# Side-chain preferences of an antibody Fv against a Bacteroidota/Chlorobiota cytoplasmic protein

The target sequence came from a cytoplasmic protein of the Bacteroidota/Chlorobiota group: MDKQILIDLVTKRMPFGKYKGKLLCDIPEHYLVWMHGQGFPEGKLGMWLHTLYEIRLNGLEDILRELRRNY

The starting antibody Fv was: VH: QVQLVQSGAEVKKPGSSVKVSCKASGGDFDASIFSWVRQAPGQGLEYLGEVYPGLGDINYNKKFKGRVTITADKSTSTAYMELSSLRSEDTAVYYCARIIYEDGKPLLSFWYWGQGTMVTVSS VL: DVVMTQSPLSLPVTLGQPASISCRSSQSLVTRGGINHLNWFQQRPGQSPRRLIYKATNRDSGVPDRFSGSGSGTDFTLKISRVEAEDVGVYYCMQRTHSPSTFGQGTKLEIK

Predicted structure:
């Protein structure tokens, strides 16, 4: 597990779309589910969003909540 | 309407640097990826790297590590690529490309290219 | 780096006949989400490239329906059902699944 990816999820903001400007970790689950069905974007943004999707799928949000308190 | 206009052709001596600009109009600058691709005369396309202005993130092709610097300036809606320690084999047309994402049904992406900038490296 | 190998490198085609261009990658292009980030670009003589196909199979906006993309994993194909005079140019596949992004060598399409 790459700690920097997790830090990015609580510090980087969505650059486009309905949730532009929202922290990646705050993107609603239904939007991540929709993106998963359509295919995540290419590149790092897609990697970050897919990682977030998997974190939520596996019930691991507490890791992100703890990191967010520090950033 | 999205447009990408690049800076003009340059003639450079070996060992010097060149900085190519790519001015974007239309669309959301932050919703973009700006990629740089070059094409030597009669040759194929080669990726140099890209910048994510909205994310503040930059990726380089490691082949050019230490010689290429890619930046973006939101206030002027301009992306830049600088190549240092120029060699004759760096003679090429340098393209910027802009990838814009838009959430719709389905998720959409749009790929735009600048007109290219010829950089000639000769003594 | 992922090596993209196109064949043929030169493709003379009779006007109105089909054309097929192969692109093979040295590594699978399937992302964790099942998406192949494989693009096809057309570069007409003296012009900047233009995207034709994205995600291996999706035709870009404004691209004629005679162009189609297929394939998954390591083997990809661009097909033109009926070649027209305006299709002369060089065609490149490009992968964006792996960093750095890499292009094939190009396939020059000519009318014979």
């Amino acid at each position: 597990m790459d700690k920097q990816i997790l830090i990015d999820l609580v510090t980087k903001r969505m650059p486009f779309g309905k949730y532009k400007g929202k922290l990646l970790c705050d993107i609603p689950e239904h939007y991540l589910v929709w993106m998963h069905g359509q295919g995540f974007p290419e590149g790092k943004l897609g990697m970050w969003l897919h990682t977030l999707y998997e974190i939520r799928l596996n019930g691991l949000e507490d890791i992100l909540r703890e990191l967010r308190r520090n950033y | 309407q999205v447009q990408l206009v690049q800076s003009g052709a340059e003639v450079k001596k070996p060992g010097s640097s060149v900085k190519v600009s790519c001015k974007a109009s239309g669309g959301d600058f932050d919703a973009s990826i700006f990629s740089w691709v070059r094409q030597a005369p009669g040759q194929g396309l080669e990726y140099l790297g890209e910048v994510y202005p909205g994310l503040g993130d930059i990726n380089y092709n490691k082949k050019f590590k230490g010689r290429v610097t890619i930046t973006a300036d939101k206030s002027t809606s301009t992306a830049y690529m600088e190549l240092s320690s120029l060699r004759s084999e760096d003679t090429a047309v340098y393209y910027c490309a802009r990838i814009i994402y838009e959430d719709g049904k389905p998720l959409l992406s749009f790929w735009y290219w600048g007109q290219g900038t010829m950089v000639t490296v000769s003594s | 780096d992922v090596v993209m190998t196109q064949s043929p490198l030169s493709l003379p085609v009779t006007l109105g006949q089909p054309a097929s261009i192969s692109c093979r990658s040295s590594q699978s292009l399937v992302t964790r989400g099942g998406i192949n980030h494989l693009n096809w670009f057309q570069q007409r003589p003296g012009q900047s490239p233009r995207r034709l196909i994205y995600k291996a199979t999706n035709r870009d906006s404004g691209v004629p329906d005679r162009f189609s993309g297929s394939g998954s994993g390591t083997d990809f194909t661009l097909k033109i059902s009926r070649v027209e005079a305006e299709d002369v140019g060089v065609y490149y596949c490009m992968q964006r699944t792996h960093s750095p992004s890499t292009f094939g060598q190009g396939t020059k399409l000519e009318i014979k």

Binder residues carry the prefix H: (heavy) or L: (light), target residues carry none, and numbering is sequential along each chain. The site combined nonpolar loop residues (P15, F16, P41) and helical residues (W34, M35, W48) with the charged side chains of K20, E42, K44 and E54. All structures and binding effects described here were computed, and none was measured.

Each mutant was built on the baseline, the best design up to that point, and its swaps were kept only if it improved on that design.

## 1. H:D30Y/H:A31F

The H:D30Y/H:A31F variant was predicted to bind far worse than the starting design. In CDR-H1, H:A31 had rested against F16, while H:D30 had grazed P15 and K20. The mutant could not be placed reliably, so crowding by the new aromatic rings remained only a possible explanation.

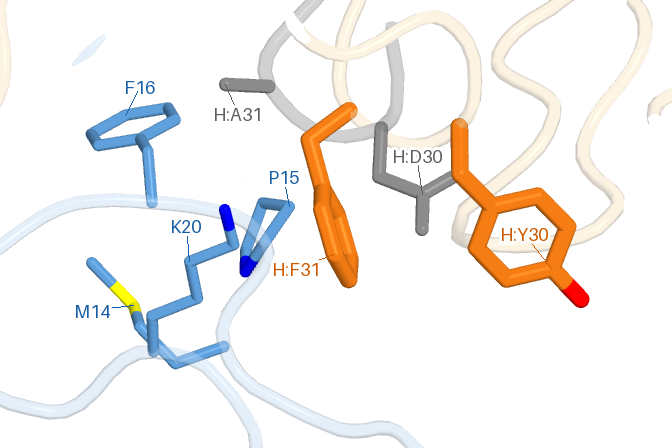
H:D30Y/H:A31F beside M14, P15, F16 and K20, with old side chains in gray, new ones in orange and target residues in blue. Dashes in these pictures mark polar contacts in a single prediction; the description keeps to bonds found in a majority of the models.

## 2. H:N59Q/H:D103S

The H:N59Q/H:D103S mutant was expected to bind about as avidly as the baseline, and was not retained. In CDR-H2, H:Q59 stayed against K44 but lacked the asparagine's hydrogen bond. In CDR-H3, H:D103 had lain against G17, Y31 and W34 and hydrogen-bonded to Y31 and the K18 backbone, whereas serine merely brushed G17. These bonds appeared dispensable, unless other changes, such as new packing of H:L55 against target L45, compensated.

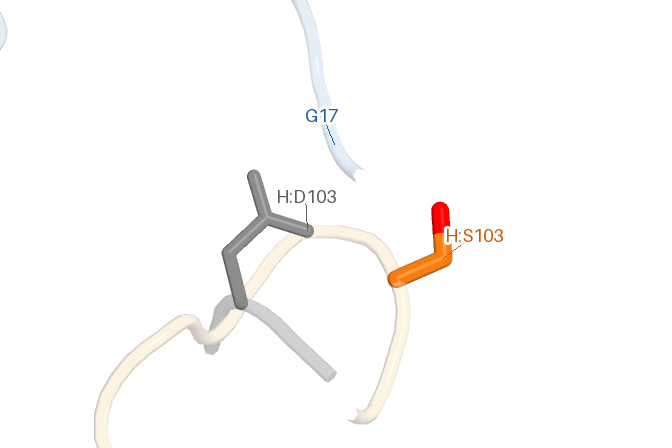
H:D103S beside G17, with the old binder superimposed on the new pose.

## 3. H:L55D/H:L107W

The swaps H:L55D/H:L107W were expected to weaken the complex greatly. Both leucines had covered nonpolar surface: H:L55 in CDR-H2 met P15 and W48, and H:L107 in CDR-H3 met F16, W34, M35 and P41. No dependable structure emerged. Aspartate may have been costly to bury, tryptophan too large to fit, or both.

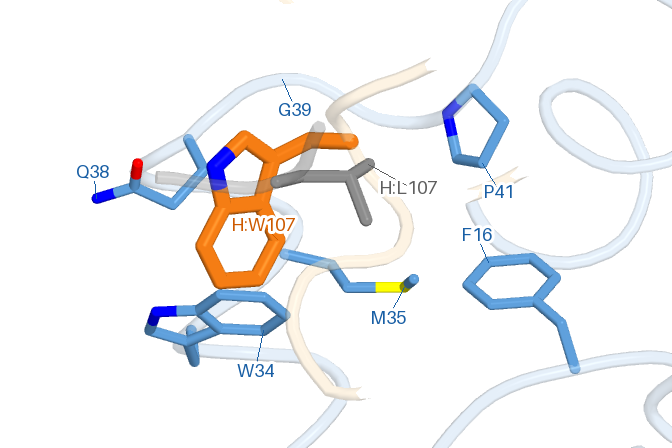
H:L107W among F16, W34, M35, Q38 and P41, with the mutant overlaid on the baseline pose.

## 4. H:D57R/H:D103S

The binder carrying H:D57R/H:D103S fell far below the baseline in predicted binding. H:D57 in CDR-H2 had touched W48 and formed a salt bridge with K44, but the mutant's contacts could not be established. Because H:D103S had been tolerated in mutant 2, the likelier cause was the arginine, which would bring a positive charge toward the target lysine.

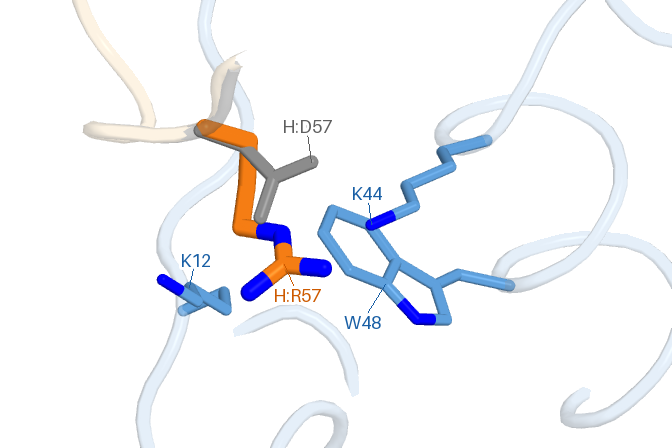
H:D57R near K12, K44 and W48, with the mutant overlaid on the baseline pose.

## 5. L:R32Y/L:I35F

The L:R32Y/L:I35F variant was predicted to bind better and became the baseline. In CDR-L1, L:Y32 lay against target H50, giving up the arginine's hydrogen bond to T51 and salt bridge with E54. Where L:I35 had met only G39, L:F35 extended across G37, Q38 and G39. Glycines leave the backbone accessible to a flat ring, which may have helped, although the swaps were not separated. Elsewhere, H:Y52 traded its hydrogen bond to the K44 backbone for packing against target P15 and L45.

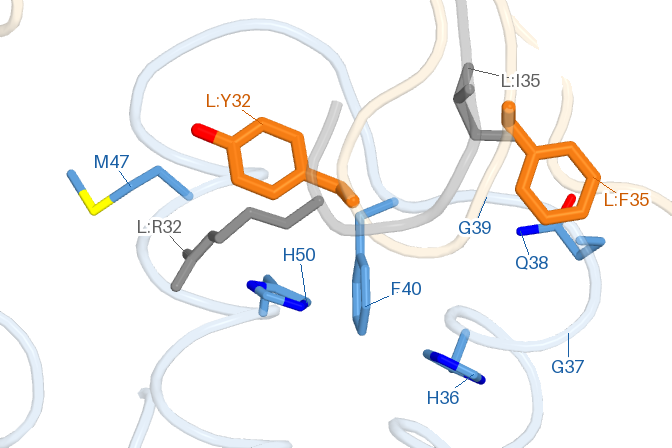
L:R32Y/L:I35F with target residues H36 to F40, M47 and H50.

## 6. L:N39H/L:R96S

The L:N39H/L:R96S mutant was expected to bind less avidly than the baseline. L:R96 in CDR-L3 had formed a salt bridge with E42, which serine scarcely reached. In CDR-L1, L:H39 turned the asparagine's marginal contact with E42 into a hydrogen bond, but this apparently did not make up for the lost charge pair.

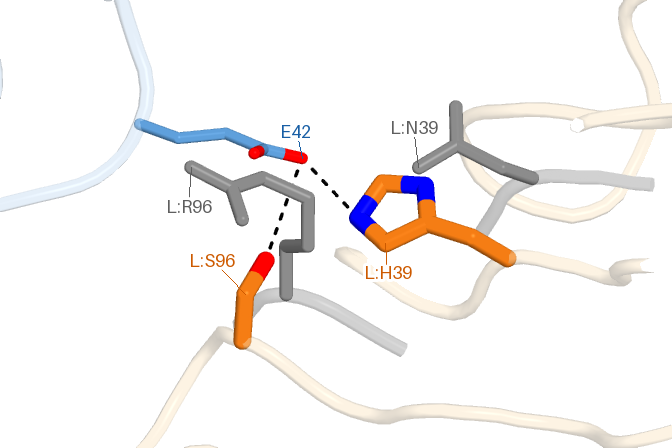
L:N39H/L:R96S around E42.

## 7. H:G104Y/L:Y32W

The swaps H:G104Y/L:Y32W were expected to weaken the complex. H:G104 in CDR-H3 had skimmed W34, and tyrosine found no lasting contact. L:W32 exchanged packing against target H50 for a backbone hydrogen bond to it and contact with E54. Meanwhile, H:D103 lost its hydrogen bonds, suggesting that replacing the adjacent glycine disturbed the loop, though mutant 2 had tolerated the loss of those same bonds.

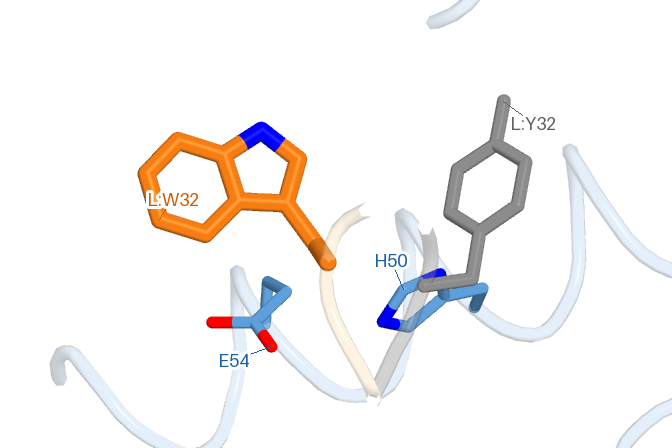
L:Y32W beside target H50 and E54, with the old binder superimposed on the new pose.

## 8. H:Y52V/L:H37R

The binder carrying H:Y52V/L:H37R greatly underperformed the baseline in computed binding. H:Y52 in CDR-H2 had covered target P15 and L45, while L:H37 in CDR-L1 had touched E42 and hydrogen-bonded to the F40 backbone. The mutant's placement was uncertain. Valine may have been too short, and arginine, despite a charge suited to E42, may have fitted poorly in the histidine's space.

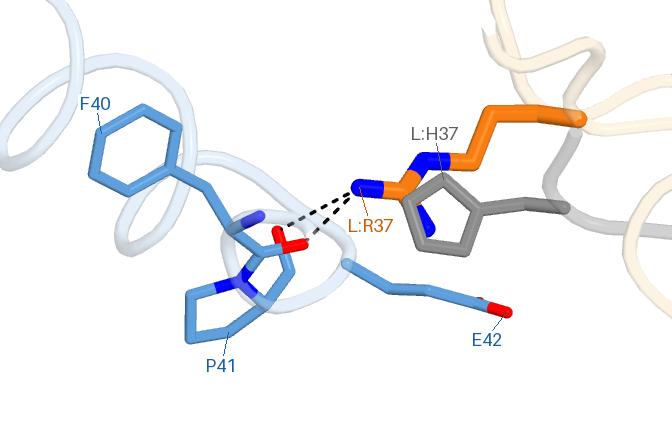
L:H37R beside F40, P41 and E42.

## 9. H:D30V/L:R96Y

The H:D30V/L:R96Y variant was predicted to bind worse. Like the aspartate before it, H:V30 stayed at the fringe of the interface near P15. L:Y96 settled against G43, and the salt bridge with E42 disappeared. As in mutant 6, removing the glutamate's positive partner was a plausible cause.

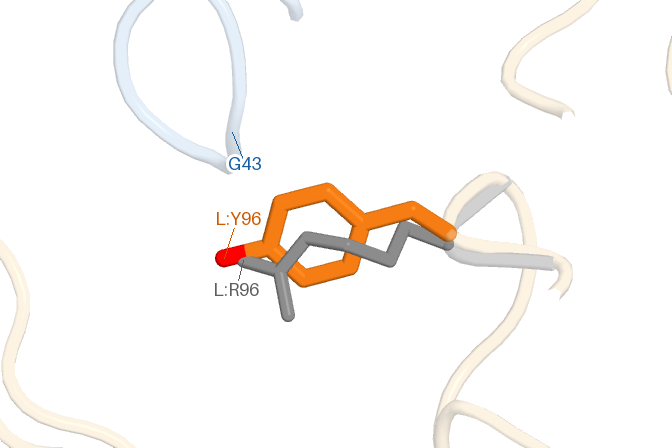
L:R96Y beside G43, with the old binder superimposed on the new pose.

## 10. H:Y52L/L:R96Y

The H:Y52L/L:R96Y mutant was expected to bind less avidly than the baseline. H:L52 did not maintain the ring's contacts with target P15 and L45. L:Y96 touched both E42 and G43 but offered no complementary charge. Either loss could have accounted for the decline.

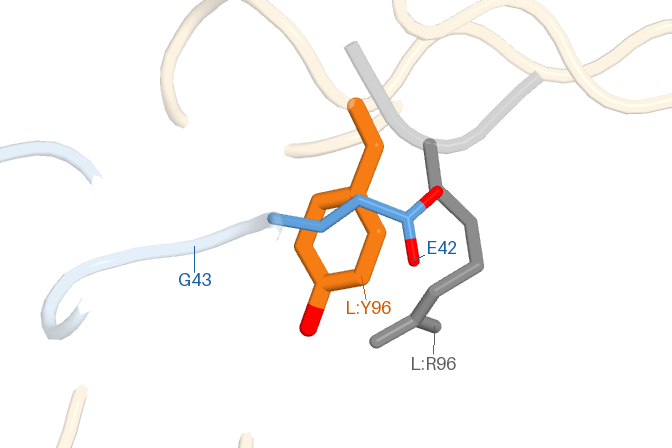
L:R96Y beside E42 and G43.

## 11. H:L55H/L:F35M

The swaps H:L55H/L:F35M were expected to destabilize the complex severely. H:H55 lay against K12 and W48, but lost the leucine's packing with target P15 and L45 and its backbone hydrogen bond to K12. L:M35 retained Q38 and G39 but no longer reached G37. Together with mutant 3, this suggested that polar side chains suited the patch beneath H:L55 poorly, although neither mutant isolated that position.

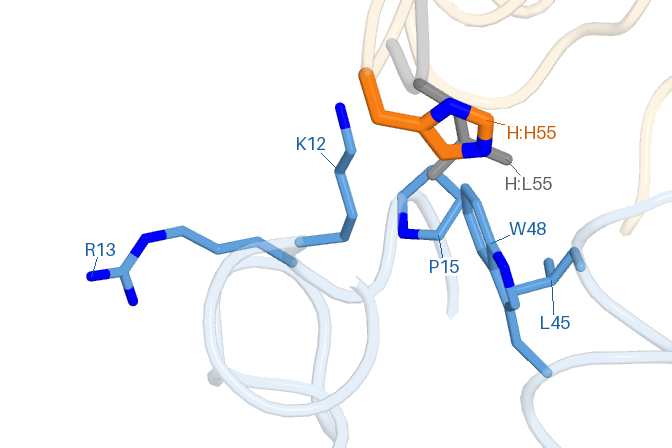
H:L55H among target K12, R13, P15, L45 and W48.

## 12. H:D28W/H:D103S

The binder carrying H:D28W/H:D103S trailed the baseline by a wide margin in predicted binding. H:D28 in CDR-H1 had formed a salt bridge with K20, which tryptophan cannot supply. No trustworthy pose was obtained, but the tolerance of H:D103S in mutant 2 pointed toward H:D28W, or toward the combined loss of polar contacts along the K18 to K20 stretch.

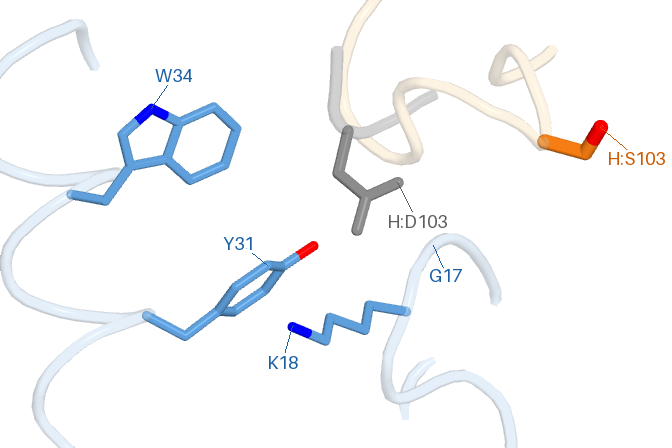
H:D103S near G17, K18, Y31 and W34, with the mutant overlaid on the baseline pose.

## 13. H:Y101V/L:H37K

The H:Y101V/L:H37K variant was predicted to bind far worse. H:Y101 in CDR-H3 had rested on F16 and P41 and hydrogen-bonded to the backbone and side chain of E42, while L:H37 had engaged F40 and E42. Both swaps thus altered partners of the same target loop. The new arrangement was unresolved, but valine's lack of a ring and hydroxyl, or lysine's different shape, may have undermined this grip.

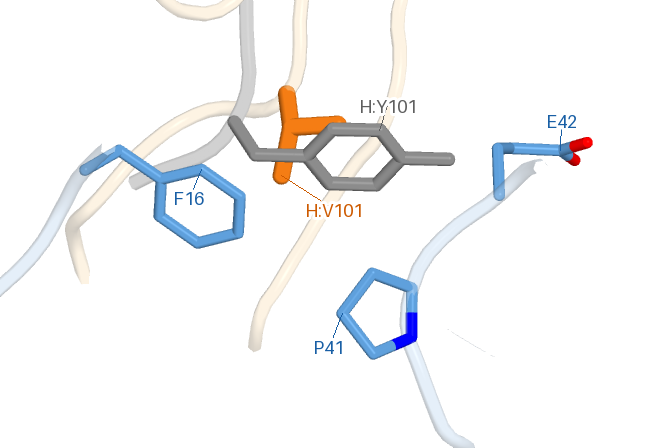
H:Y101V beside F16, P41 and E42.

## 14. H:Y52F/L:Y32R

The H:Y52F/L:Y32R mutant was expected to bind more avidly than the baseline, and replaced it. H:F52 preserved the packing against target P15 and L45, implying that the hydroxyl was unnecessary. The restored L:R32 kept contact with target H50 and added hydrogen bonds to T51 and the M47 backbone. H:D30 also gained a salt bridge with K20, while L:F35 lost contact with G37. The improvement could not be assigned to either swap alone.

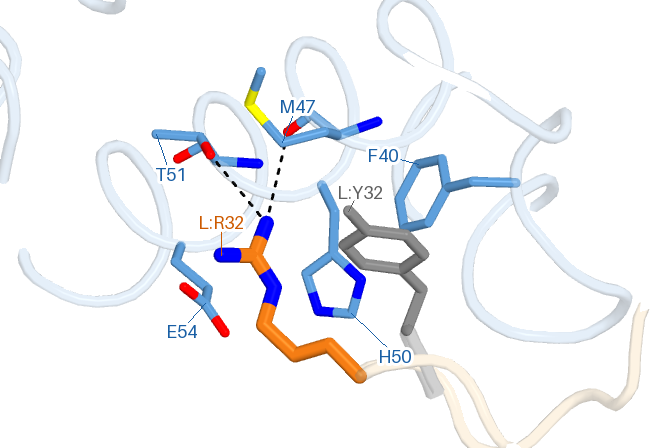
L:Y32R among target F40, M47, H50, T51 and E54.

## 15. H:D30W/H:F52A

The swaps H:D30W/H:F52A were expected to weaken the complex sharply. H:W30 forfeited the salt bridge with K20 and only grazed P15, and H:A52 made no consistent contact where the ring had covered target P15 and L45. The result agreed with a preference for an aromatic residue at H:52, although the lost charge may also have mattered.

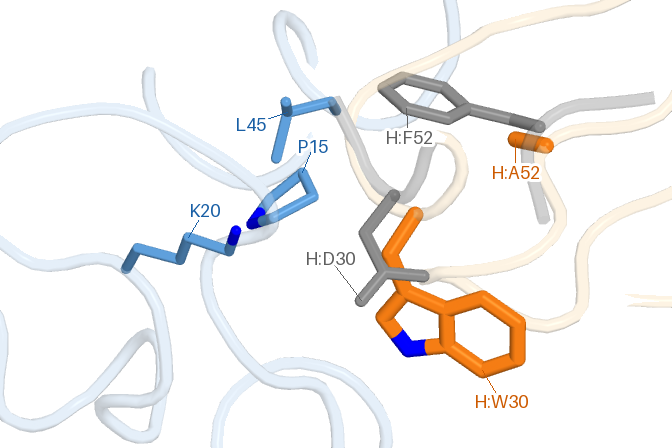
H:D30W/H:F52A with target P15, K20 and L45.

## 16. H:A31G/H:P106K

The binder carrying H:A31G/H:P106K outperformed the baseline in predicted binding, and both swaps were kept. H:G31 only brushed P15 and F16, giving up alanine's firmer contact with F16. In CDR-H3, H:K106 lay against Q38, which proline had hardly reached. The H:K105 backbone gained a hydrogen bond to W34, and H:Y101 regained its bond to the E42 backbone. Removing the proline may have let the loop settle closer, though the glycine could also have contributed.

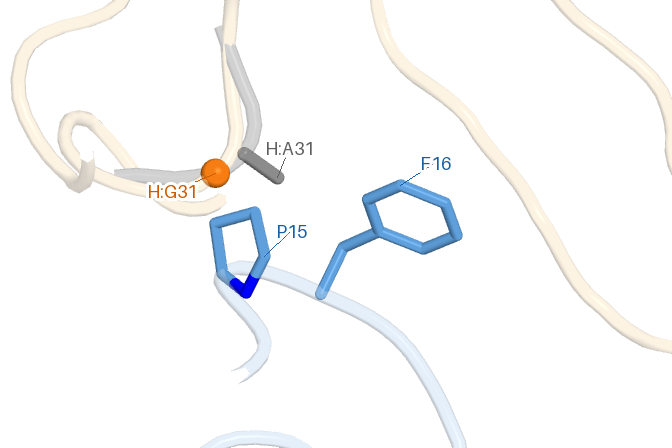
H:A31G beside P15 and F16.

## The resulting design and the target's preferences

Mutant 16 was the best design overall, with far better predicted binding than the start. It carried H:A31G/H:Y52F/H:P106K/L:I35F, with L:32 returned to its original arginine.

Its sequence was: VH: QVQLVQSGAEVKKPGSSVKVSCKASGGDFDGSIFSWVRQAPGQGLEYLGEVFPGLGDINYNKKFKGRVTITADKSTSTAYMELSSLRSEDTAVYYCARIIYEDGKKLLSFWYWGQGTMVTVSS VL: DVVMTQSPLSLPVTLGQPASISCRSSQSLVTRGGFNHLNWFQQRPGQSPRRLIYKATNRDSGVPDRFSGSGSGTDFTLKISRVEAEDVGVYYCMQRTHSPSTFGQGTKLEIK

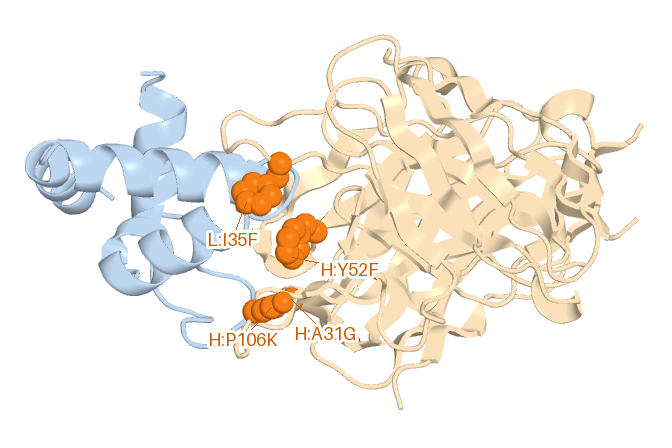
The final complex, with the target in pale blue, the binder in pale orange and side chains that differ from the start as orange spheres.

Because swaps came in pairs, preferences at single positions remained inferences. The predictions favored a nonpolar heavy-chain core: an aromatic ring at H:52 against target P15 and L45, leucine at H:55 extending that cover to W48, and tyrosine at H:101 with leucine at H:107 around F16 and P41. They also favored complementary charges, with aspartates at H:28 and H:57 facing K20 and K44, and arginine at L:96 facing E42 alongside histidine at L:37. The preferred combination further placed arginine at L:32 by T51, phenylalanine at L:35 over Q38 and G39, lysine at H:106 against Q38, and a small residue at H:31. The predictions tolerated H:N59Q/H:D103S, but disfavored mutants that brought bulky aromatics into CDR-H1, H:104 or H:107, made H:55 polar, removed the rings at H:52 or H:101, or broke those charge pairs.